Target, a DUF1127 domain-containing protein from Rhodobacterales: MAYTSDLRLAQPRAAETGLVGKLQAIKADLSQRYARYRVFRDTVNDLAILPNSVLADMGLNRSQIRSVAYEYAYGTKK

Starting antibody Fv: VH: QLQLQESGPGLVKPSETLTLTCTVSGGSIMRANYLWVWIRQPPGKGLEWIGHILVIQITRYNPSLKSRVTVSVDTSKNQFSLKLNSVAATDTALYYCARALISDEENGMDIWGQGTLVTVSS VL: QSALTQPASVSGSPGQSITISCTGTSSDIGLLEYISWYQQHPGKAPELMIYKVSNRPSGVSDRFSGSKSGNTASLTISGLQAEDEADYYCSSLAGGLNWVFGGGTKLTVL

Modelled complex:
């Protein structure tokens, strides 16, 4: 058994780990937001270069590009 | 340098479901201006398009296979997959995955996997 | 059957030019506009040689050229060499985003 008991006795250390945990959660949230934005931006750009005939064959028109990219990037359906 | 590699069973029994996966490396599958394509080639015969998917969840299938085929993408694994139901001996073929670029100026399947042979036999 | 028809085989001698045809049905007006050509050596994956009728990807020899006239697309190989012996397929992205392949042409270099 590898057991590290009661190291929580260092109260400043407990406060520091709590603060570090909060900062890491904020960093992870901002990173995820930026990742989803990059997907949205890149998808808009990728769809914009498609010919009108290809978009029509996909069941899309050019005015729908941003809404489709948003759904893909942010997963509004589920 | 983007590369594609097929993986899956080489032997499948009749009436079962064939599942193949194509792993994309050296680049992201999350490009909406590409088609992620499955093609097969029976021994000694020509190329046959099976189906494809865009990452925005738009799929198209060869009408002759449409009732049995599903193509899907898993962006977290950078992979896309083929599922072919109720296989028969006529489904024995070399299976390829490929990427097709579609734009005003370019089209065509510019990157192919090496292919994986699938034999349907008892 | 395929909407794109190719001869089963063609042959030529080293140094000659040969042409492989790919004839479509007239029901899909976009079919020939997006013709691509693939070369396949035995045991290898196909390789894109020509896209959008007449364009060569980087690294493809200028001995390979593509064209179309009427309802027929053509792949021309000039200065034929032994390594050109392979199967050649035309393909197009038809309306409704459906890929179509020709039946393939075996090129024999004599």
């Amino acid at each position: 058994m590898a057991y590290t008991s009661d190291l929580r006795l260092a109260q400043p250390r407990a406060a520091e780990t709590g603060l570090v945990g909060k900062l890491q959660a904020i960093k992870a949230d901002l990173s995820q937001r930026y990742a989803r934005y990059r997907v949205f931006r890149d998808t808009v750009n990728d769809l914009a270069i498609l010919p009108n005939s290809v978009l029509a064959d996909m069941g899309l028109n050019r005015s729908q590009i941003r809404s489709v990219a948003y759904e893909y990037a942010y997963g509004t359906k589920k | 340098q983007l590369q594609l590699q097929e993986s899956g069973p080489g032997l499948v029994k009749p009436s079962e479901t064939l599942t193949l996966t194509c792993t994309v490396s050296g680049g992201s599958i999350m490009r909406a201006n590409y088609l992620w394509v499955w093609i097969r080639q029976p021994p000694g015969k020509g190329l046959e398009w099976i189906g494809h998917i865009l990452v925005i969840q738009i799929t198209r299938y060869n009408p002759s296979l449409k009732s049995r085929v599903t193509v899907s993408v898993d962006t977290s694994k950078n992979q896309f997959s083929l599922k072919l139901n109720s296989v028969a001996a006529t489904d024995t073929a070399l299976y390829y995955c490929a990427r097709a670029l579609i734009s005003d100026e370019e089209n065509g399947m510019d990157i192919w996997g090496q292919g994986t042979l699938v034999t349907v036999s008892s | 059957q395929s909407a794109l028809t190719q001869p089963a085989s063609v042959s030529g001698s080293p140094g000659q030019s040969i042409t492989i045809s790919c004839t479509g049905t007239s029901s899909d007006i976009g079919l020939l506009e997006y013709i691509s050509w693939y070369q396949q050596h035995p045991g290898k994956a196909p390789e894109l040689m020509i896209y959008k009728v007449s364009n060569r990807p980087s690294g493809v020899s200028d001995r390979f050229s593509g064209s179309k006239s009427g309802n027929t697309a053509s792949l021309t190989i000039s200065g034929l060499q032994a390594e050109d012996e392979a199967d050649y397929y035309c393909s197009s992205l038809a309306g409704g985003l459906n890929w179509v392949f020709g039946g393939g042409t075996k090129l024999t270099v004599l």

The site was mostly helical, with a loop at target L50 and P51. Antibody residues are marked heavy or light, and numbering is sequential along each chain. In CDR-H1, heavy M30 touched target V39, heavy R31 formed a salt bridge with target D46, and heavy A32 and N33 lay along target D46, L47 and I49. In CDR-H2, heavy L54, V55, I56 and I58 covered target L47, M58, V68 and Y72. CDR-H3 met the loop, while heavy R60 and light G96 and L97 gathered around target D57.

All structures and effects on binding described here came from computation, not experiment. Each variant was built on the template, meaning the best design up to that point.

Heavy V55N scored far below the template. The valine in CDR-H2 had rested against the ring of target Y72, and with asparagine the complex could not be modelled reliably. A polar amide was probably a poor replacement at this hydrophobic contact.

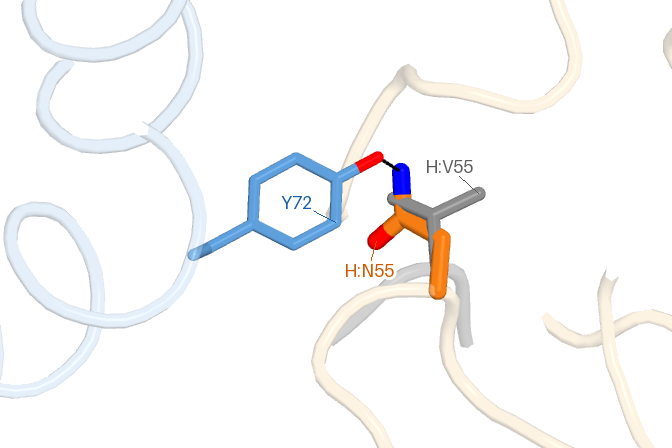
Heavy V55N beside target Y72, with the old side chain gray, the new one orange and the target blue. Dashes in these pictures mark polar contacts in a single prediction; the text counts only contacts that most of the models share.

Heavy V55F + heavy I56Y + heavy R60Y + light Y34W was expected to reduce affinity sharply. In the template, heavy V55 and I56 shared target Y72, heavy R60 hydrogen-bonded to the backbone of target D57, and light Y34 had no regular partner. The variant gave no trustworthy binding geometry. The larger rings may have crowded the interface, but this result alone could not single out any swap.

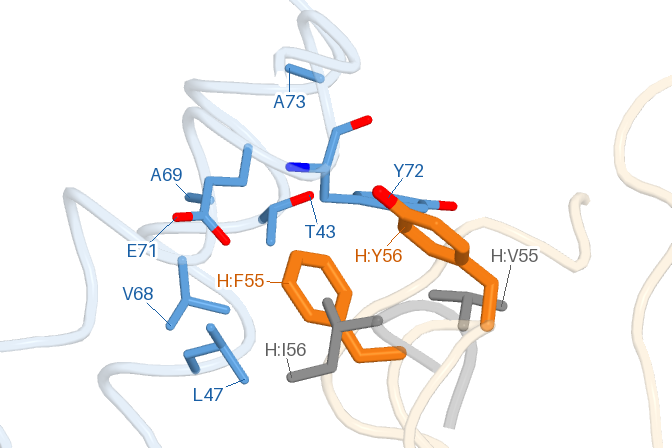
Heavy I56Y + V55F laid onto the template's pose, near target L47, V68 and Y72.

Heavy Q57E scored about level with the template and was not kept. Neither glutamine nor glutamate held a contact from this CDR-H2 position, which may explain why the added charge mattered little.

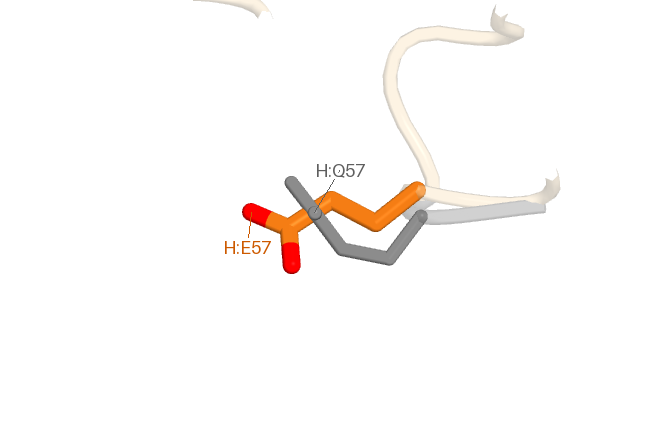
Heavy Q57E, with no target residue near enough to draw.

With heavy I56Y alone, the design scored far below the template. The isoleucine had fitted among target L47, V68 and Y72, whereas the tyrosine variant could not be placed with confidence. This hydrophobic patch apparently had too little room for a long, hydroxyl-tipped ring. The swap could have been enough to account for the four-swap result, though that did not clear the other three.

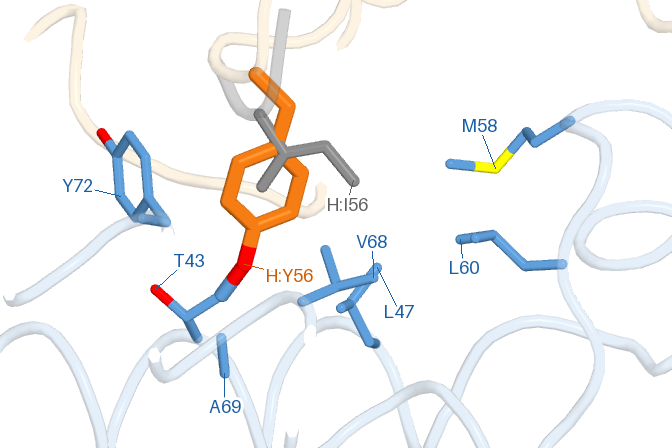
Heavy I56Y among target L47, M58, V68 and Y72.

Heavy D104L, in CDR-H3, was expected to reduce affinity. Leucine kept the aspartate's contact with target P51 and added a backbone-to-backbone hydrogen bond with target I49, so the contacts did not explain the decline.

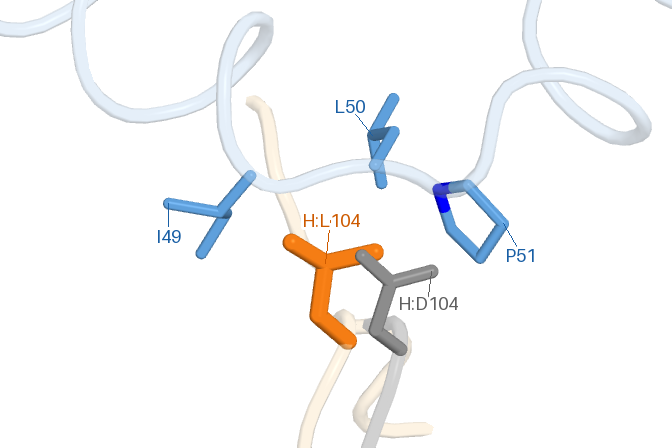
Heavy D104L next to target I49, L50 and P51.

Heavy M30W scored above the template and replaced it. Methionine had reached only target V39; tryptophan covered target V39 and D42, and its backbone hydrogen-bonded to target Y72. The antibody also shifted, so that heavy R60 gained a hydrogen bond to the backbone of target M58 and heavy A32 left target L47. The benefit may have come from the new link to target Y72 or from the shift, and did not necessarily reflect side-chain size.

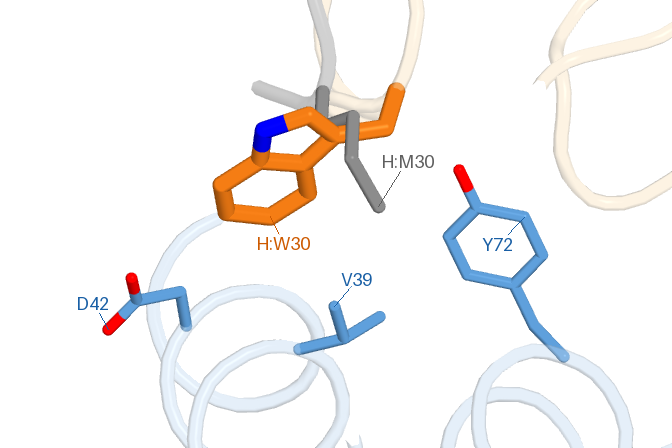
Heavy M30W with target V39, D42 and Y72.

Heavy N33R + heavy Q57E + light G30R + light W99I was expected to enhance affinity, and all four swaps were carried forward. Where heavy N33 had simply touched target D46, arginine formed a salt bridge with it and also lay against target I49. In CDR-L1, light R30 reached target S53 and made a salt bridge with target D57, where glycine had held no contact. Heavy E57 only grazed target K78, and light position 99 had no stable partner before or after.

The binding geometry moved again. Heavy R31, A32 and I102 picked up target D42, L47 and L50, respectively, while heavy I58 lost target L60 and heavy R60 lost its bond to target M58. Pairing arginines with the target's aspartates was a plausible source of the gain, but this variant did not separate the swaps.

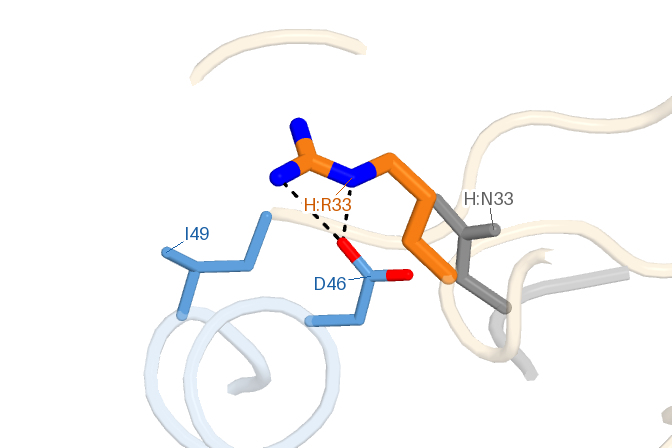
Heavy N33R alongside target D46 and I49.

The reversion light R30G scored below the new template. Removing the side chain took away the salt bridge with target D57 and the contact with target S53. New packing of heavy I56 against target M58 and light L97 against target V54 did not compensate, suggesting that light R30 contributed in its own right.

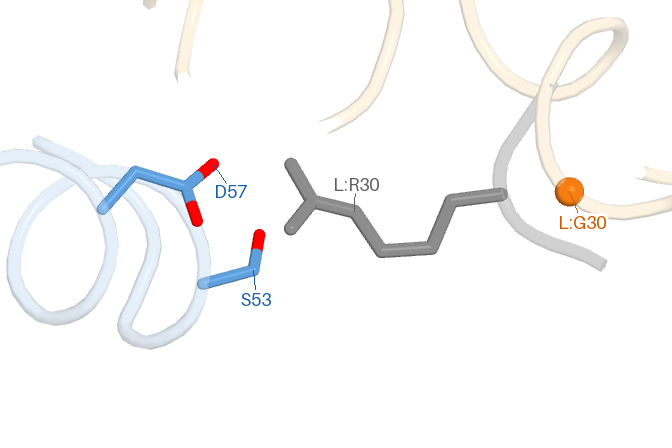
Light R30G near target S53 and D57.

Light G96N left predicted affinity about unchanged, and the template stood. This CDR-L3 residue hydrogen-bonded to target D57 through its backbone, which asparagine could do just as glycine had.

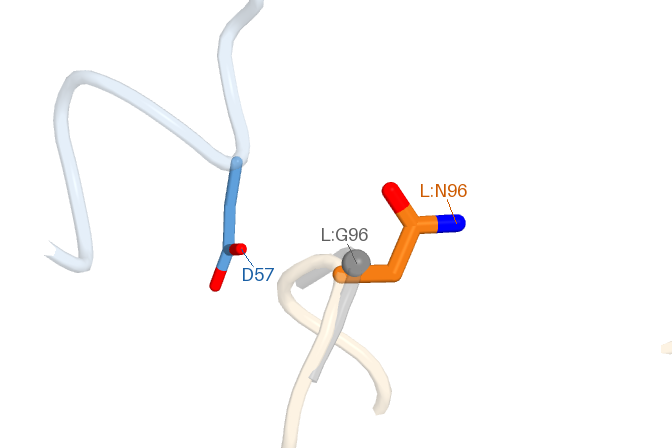
Light G96N beside target D57.

A reduction in affinity was expected from heavy R33Y. Tyrosine still lay against target D46 and I49, but its neutral ring could not form the salt bridge. Contacts of heavy R31 with target D42 and heavy S103 with target I49 also disappeared. Bulk seemed to be no substitute for positive charge here.

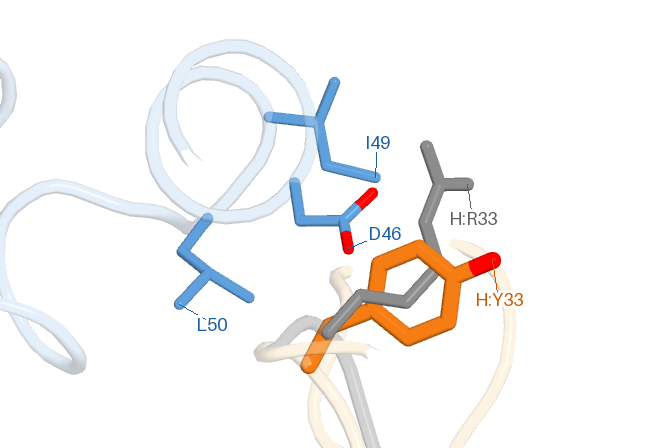
Heavy R33Y with target D46, I49 and L50.

Heavy R31G + heavy R33G + heavy I58L + light G96T scored far below the template, and no dependable model of the complex emerged. The glycines removed both side chains that had formed salt bridges with target D46, and may also have loosened CDR-H1. That was a likely cause, although the other swaps could have disturbed the packing of heavy I58 against target M58 or the backbone bond from light G96 to target D57.

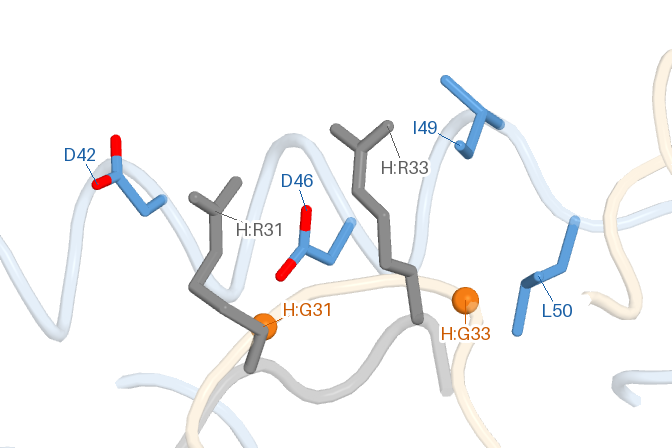
Heavy R33G + R31G laid onto the template's pose, near target D42, D46 and I49.

Light Y34F scored on a par with the template and was not adopted. The CDR-L1 tyrosine had only brushed target P51 and S53, and phenylalanine made no lasting contact, so the hydroxyl appeared to add little.

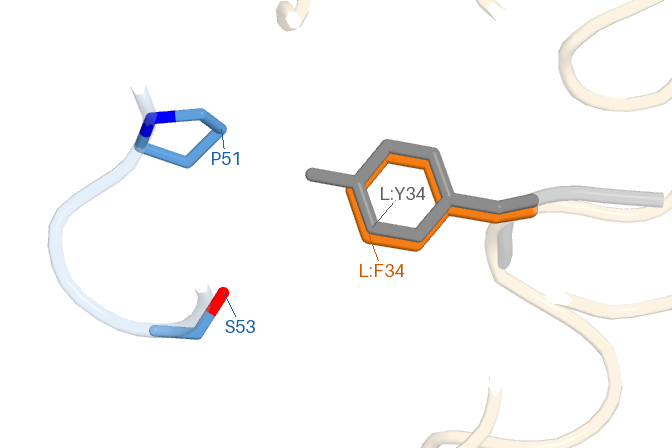
Light Y34F near target P51 and S53.

Heavy R33A was expected to reduce affinity. Alanine still touched target D46, but gave up both the salt bridge and the reach to target I49. A small neutral residue and a large one had now each fallen short of arginine, strengthening the case for charge at this position.

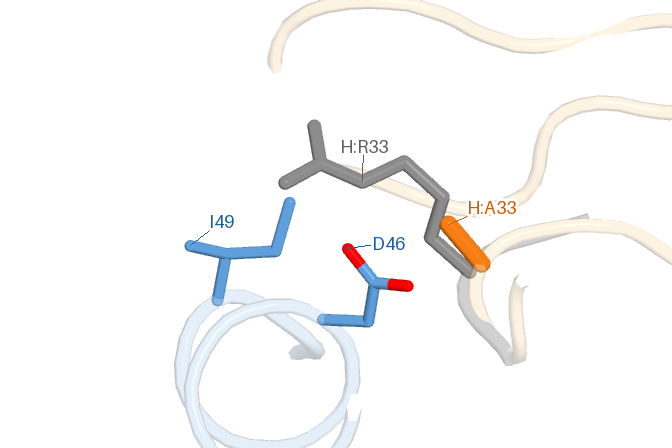
Heavy R33A next to target D46 and I49.

No clear change in affinity was predicted for heavy E57G, so glutamate stayed. Its glancing contact with target K78 vanished with the side chain. Together with the earlier heavy Q57E variant, this suggested that the position had contributed little to the combination that brought it in.

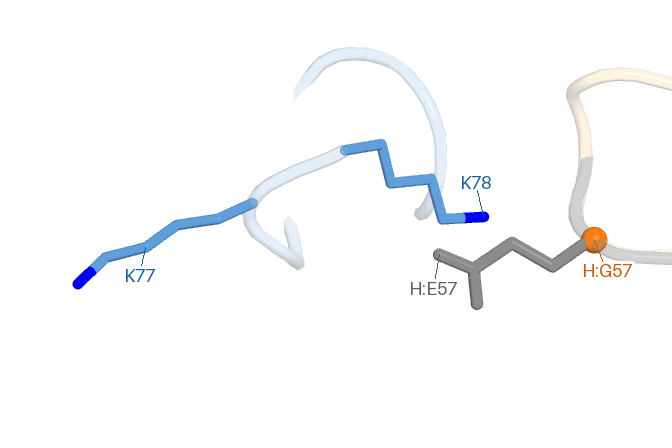
Heavy E57G with target K77 and K78.

Heavy W30N scored above the template and took its place. Tryptophan had spread over target V39 and D42 and bonded to target Y72 through its backbone. Asparagine let go of the first two and both hydrogen-bonded to and packed against target Y72. Heavy R31 added packing with target D46, while heavy I56 lost target V68. Across methionine, tryptophan and asparagine, the ranking seemed to follow engagement of target Y72 more than size or hydrophobicity.

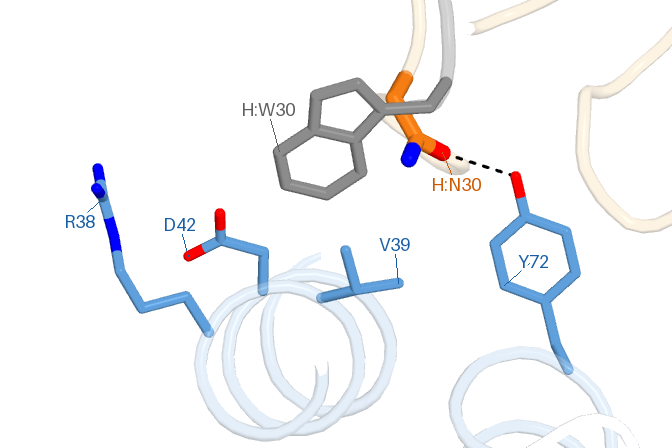
Heavy W30N among target R38, V39, D42 and Y72.

Heavy S103R scored about the same as this template and was not retained. Serine and arginine both rested against target I49 from CDR-H3, and the added charge formed no salt bridge.

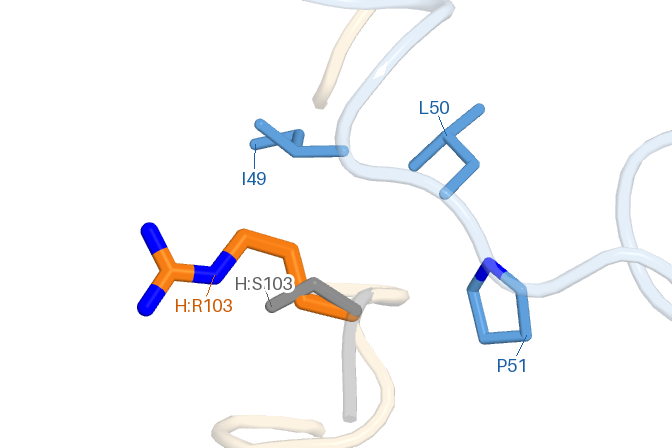
Heavy S103R beside target I49, L50 and P51.

Heavy S103T was expected to leave affinity much as it was, and serine remained. Threonine preserved the contact with target I49, and its extra methyl group found no new partner.

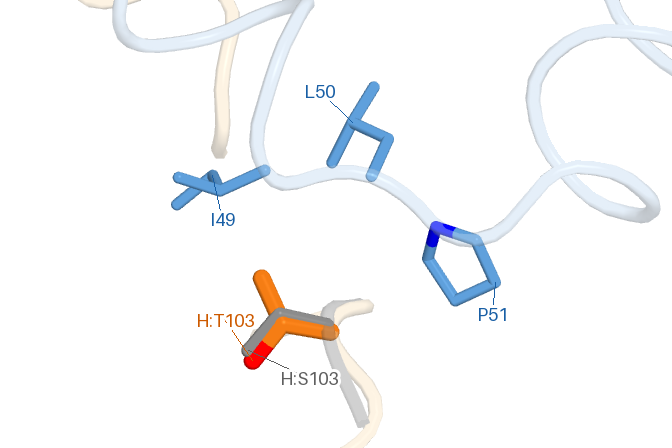
Heavy S103T beside target I49, L50 and P51.

The best design overall carried heavy M30N + heavy N33R + heavy Q57E + light G30R + light W99I. It scored far above the start, and its interface was predicted with confidence.

Final sequence: VH: QLQLQESGPGLVKPSETLTLTCTVSGGSINRARYLWVWIRQPPGKGLEWIGHILVIEITRYNPSLKSRVTVSVDTSKNQFSLKLNSVAATDTALYYCARALISDEENGMDIWGQGTLVTVSS VL: QSALTQPASVSGSPGQSITISCTGTSSDIRLLEYISWYQQHPGKAPELMIYKVSNRPSGVSDRFSGSKSGNTASLTISGLQAEDEADYYCSSLAGGLNIVFGGGTKLTVL

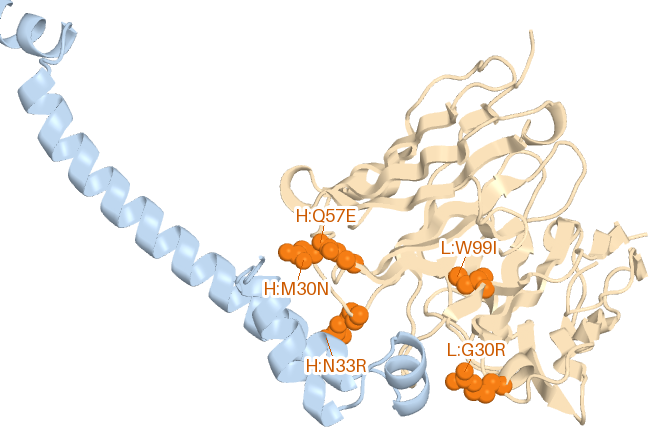
The final complex, with the target pale blue, the antibody pale orange and side chains that differ from the start as orange spheres.

Against this target, the predictions favored positive charge placed where it could pair with an aspartate: heavy R33 alongside heavy R31 at target D46, and light R30 at target D57. Single swaps supported heavy R33 and light R30, whereas heavy R31 was never changed alone. The predictions also favored compact aliphatic side chains at heavy 55 and 56, against the patch formed by target L47 and Y72, and an asparagine at heavy 30 that hydrogen-bonded to target Y72. Heavy 57 and 103 and light 34 and 96 tolerated the single swaps tried. The changes to avoid were a polar amide at heavy 55, a bulky ring at heavy 56, loss of the arginines facing the aspartates, and leucine in place of heavy D104.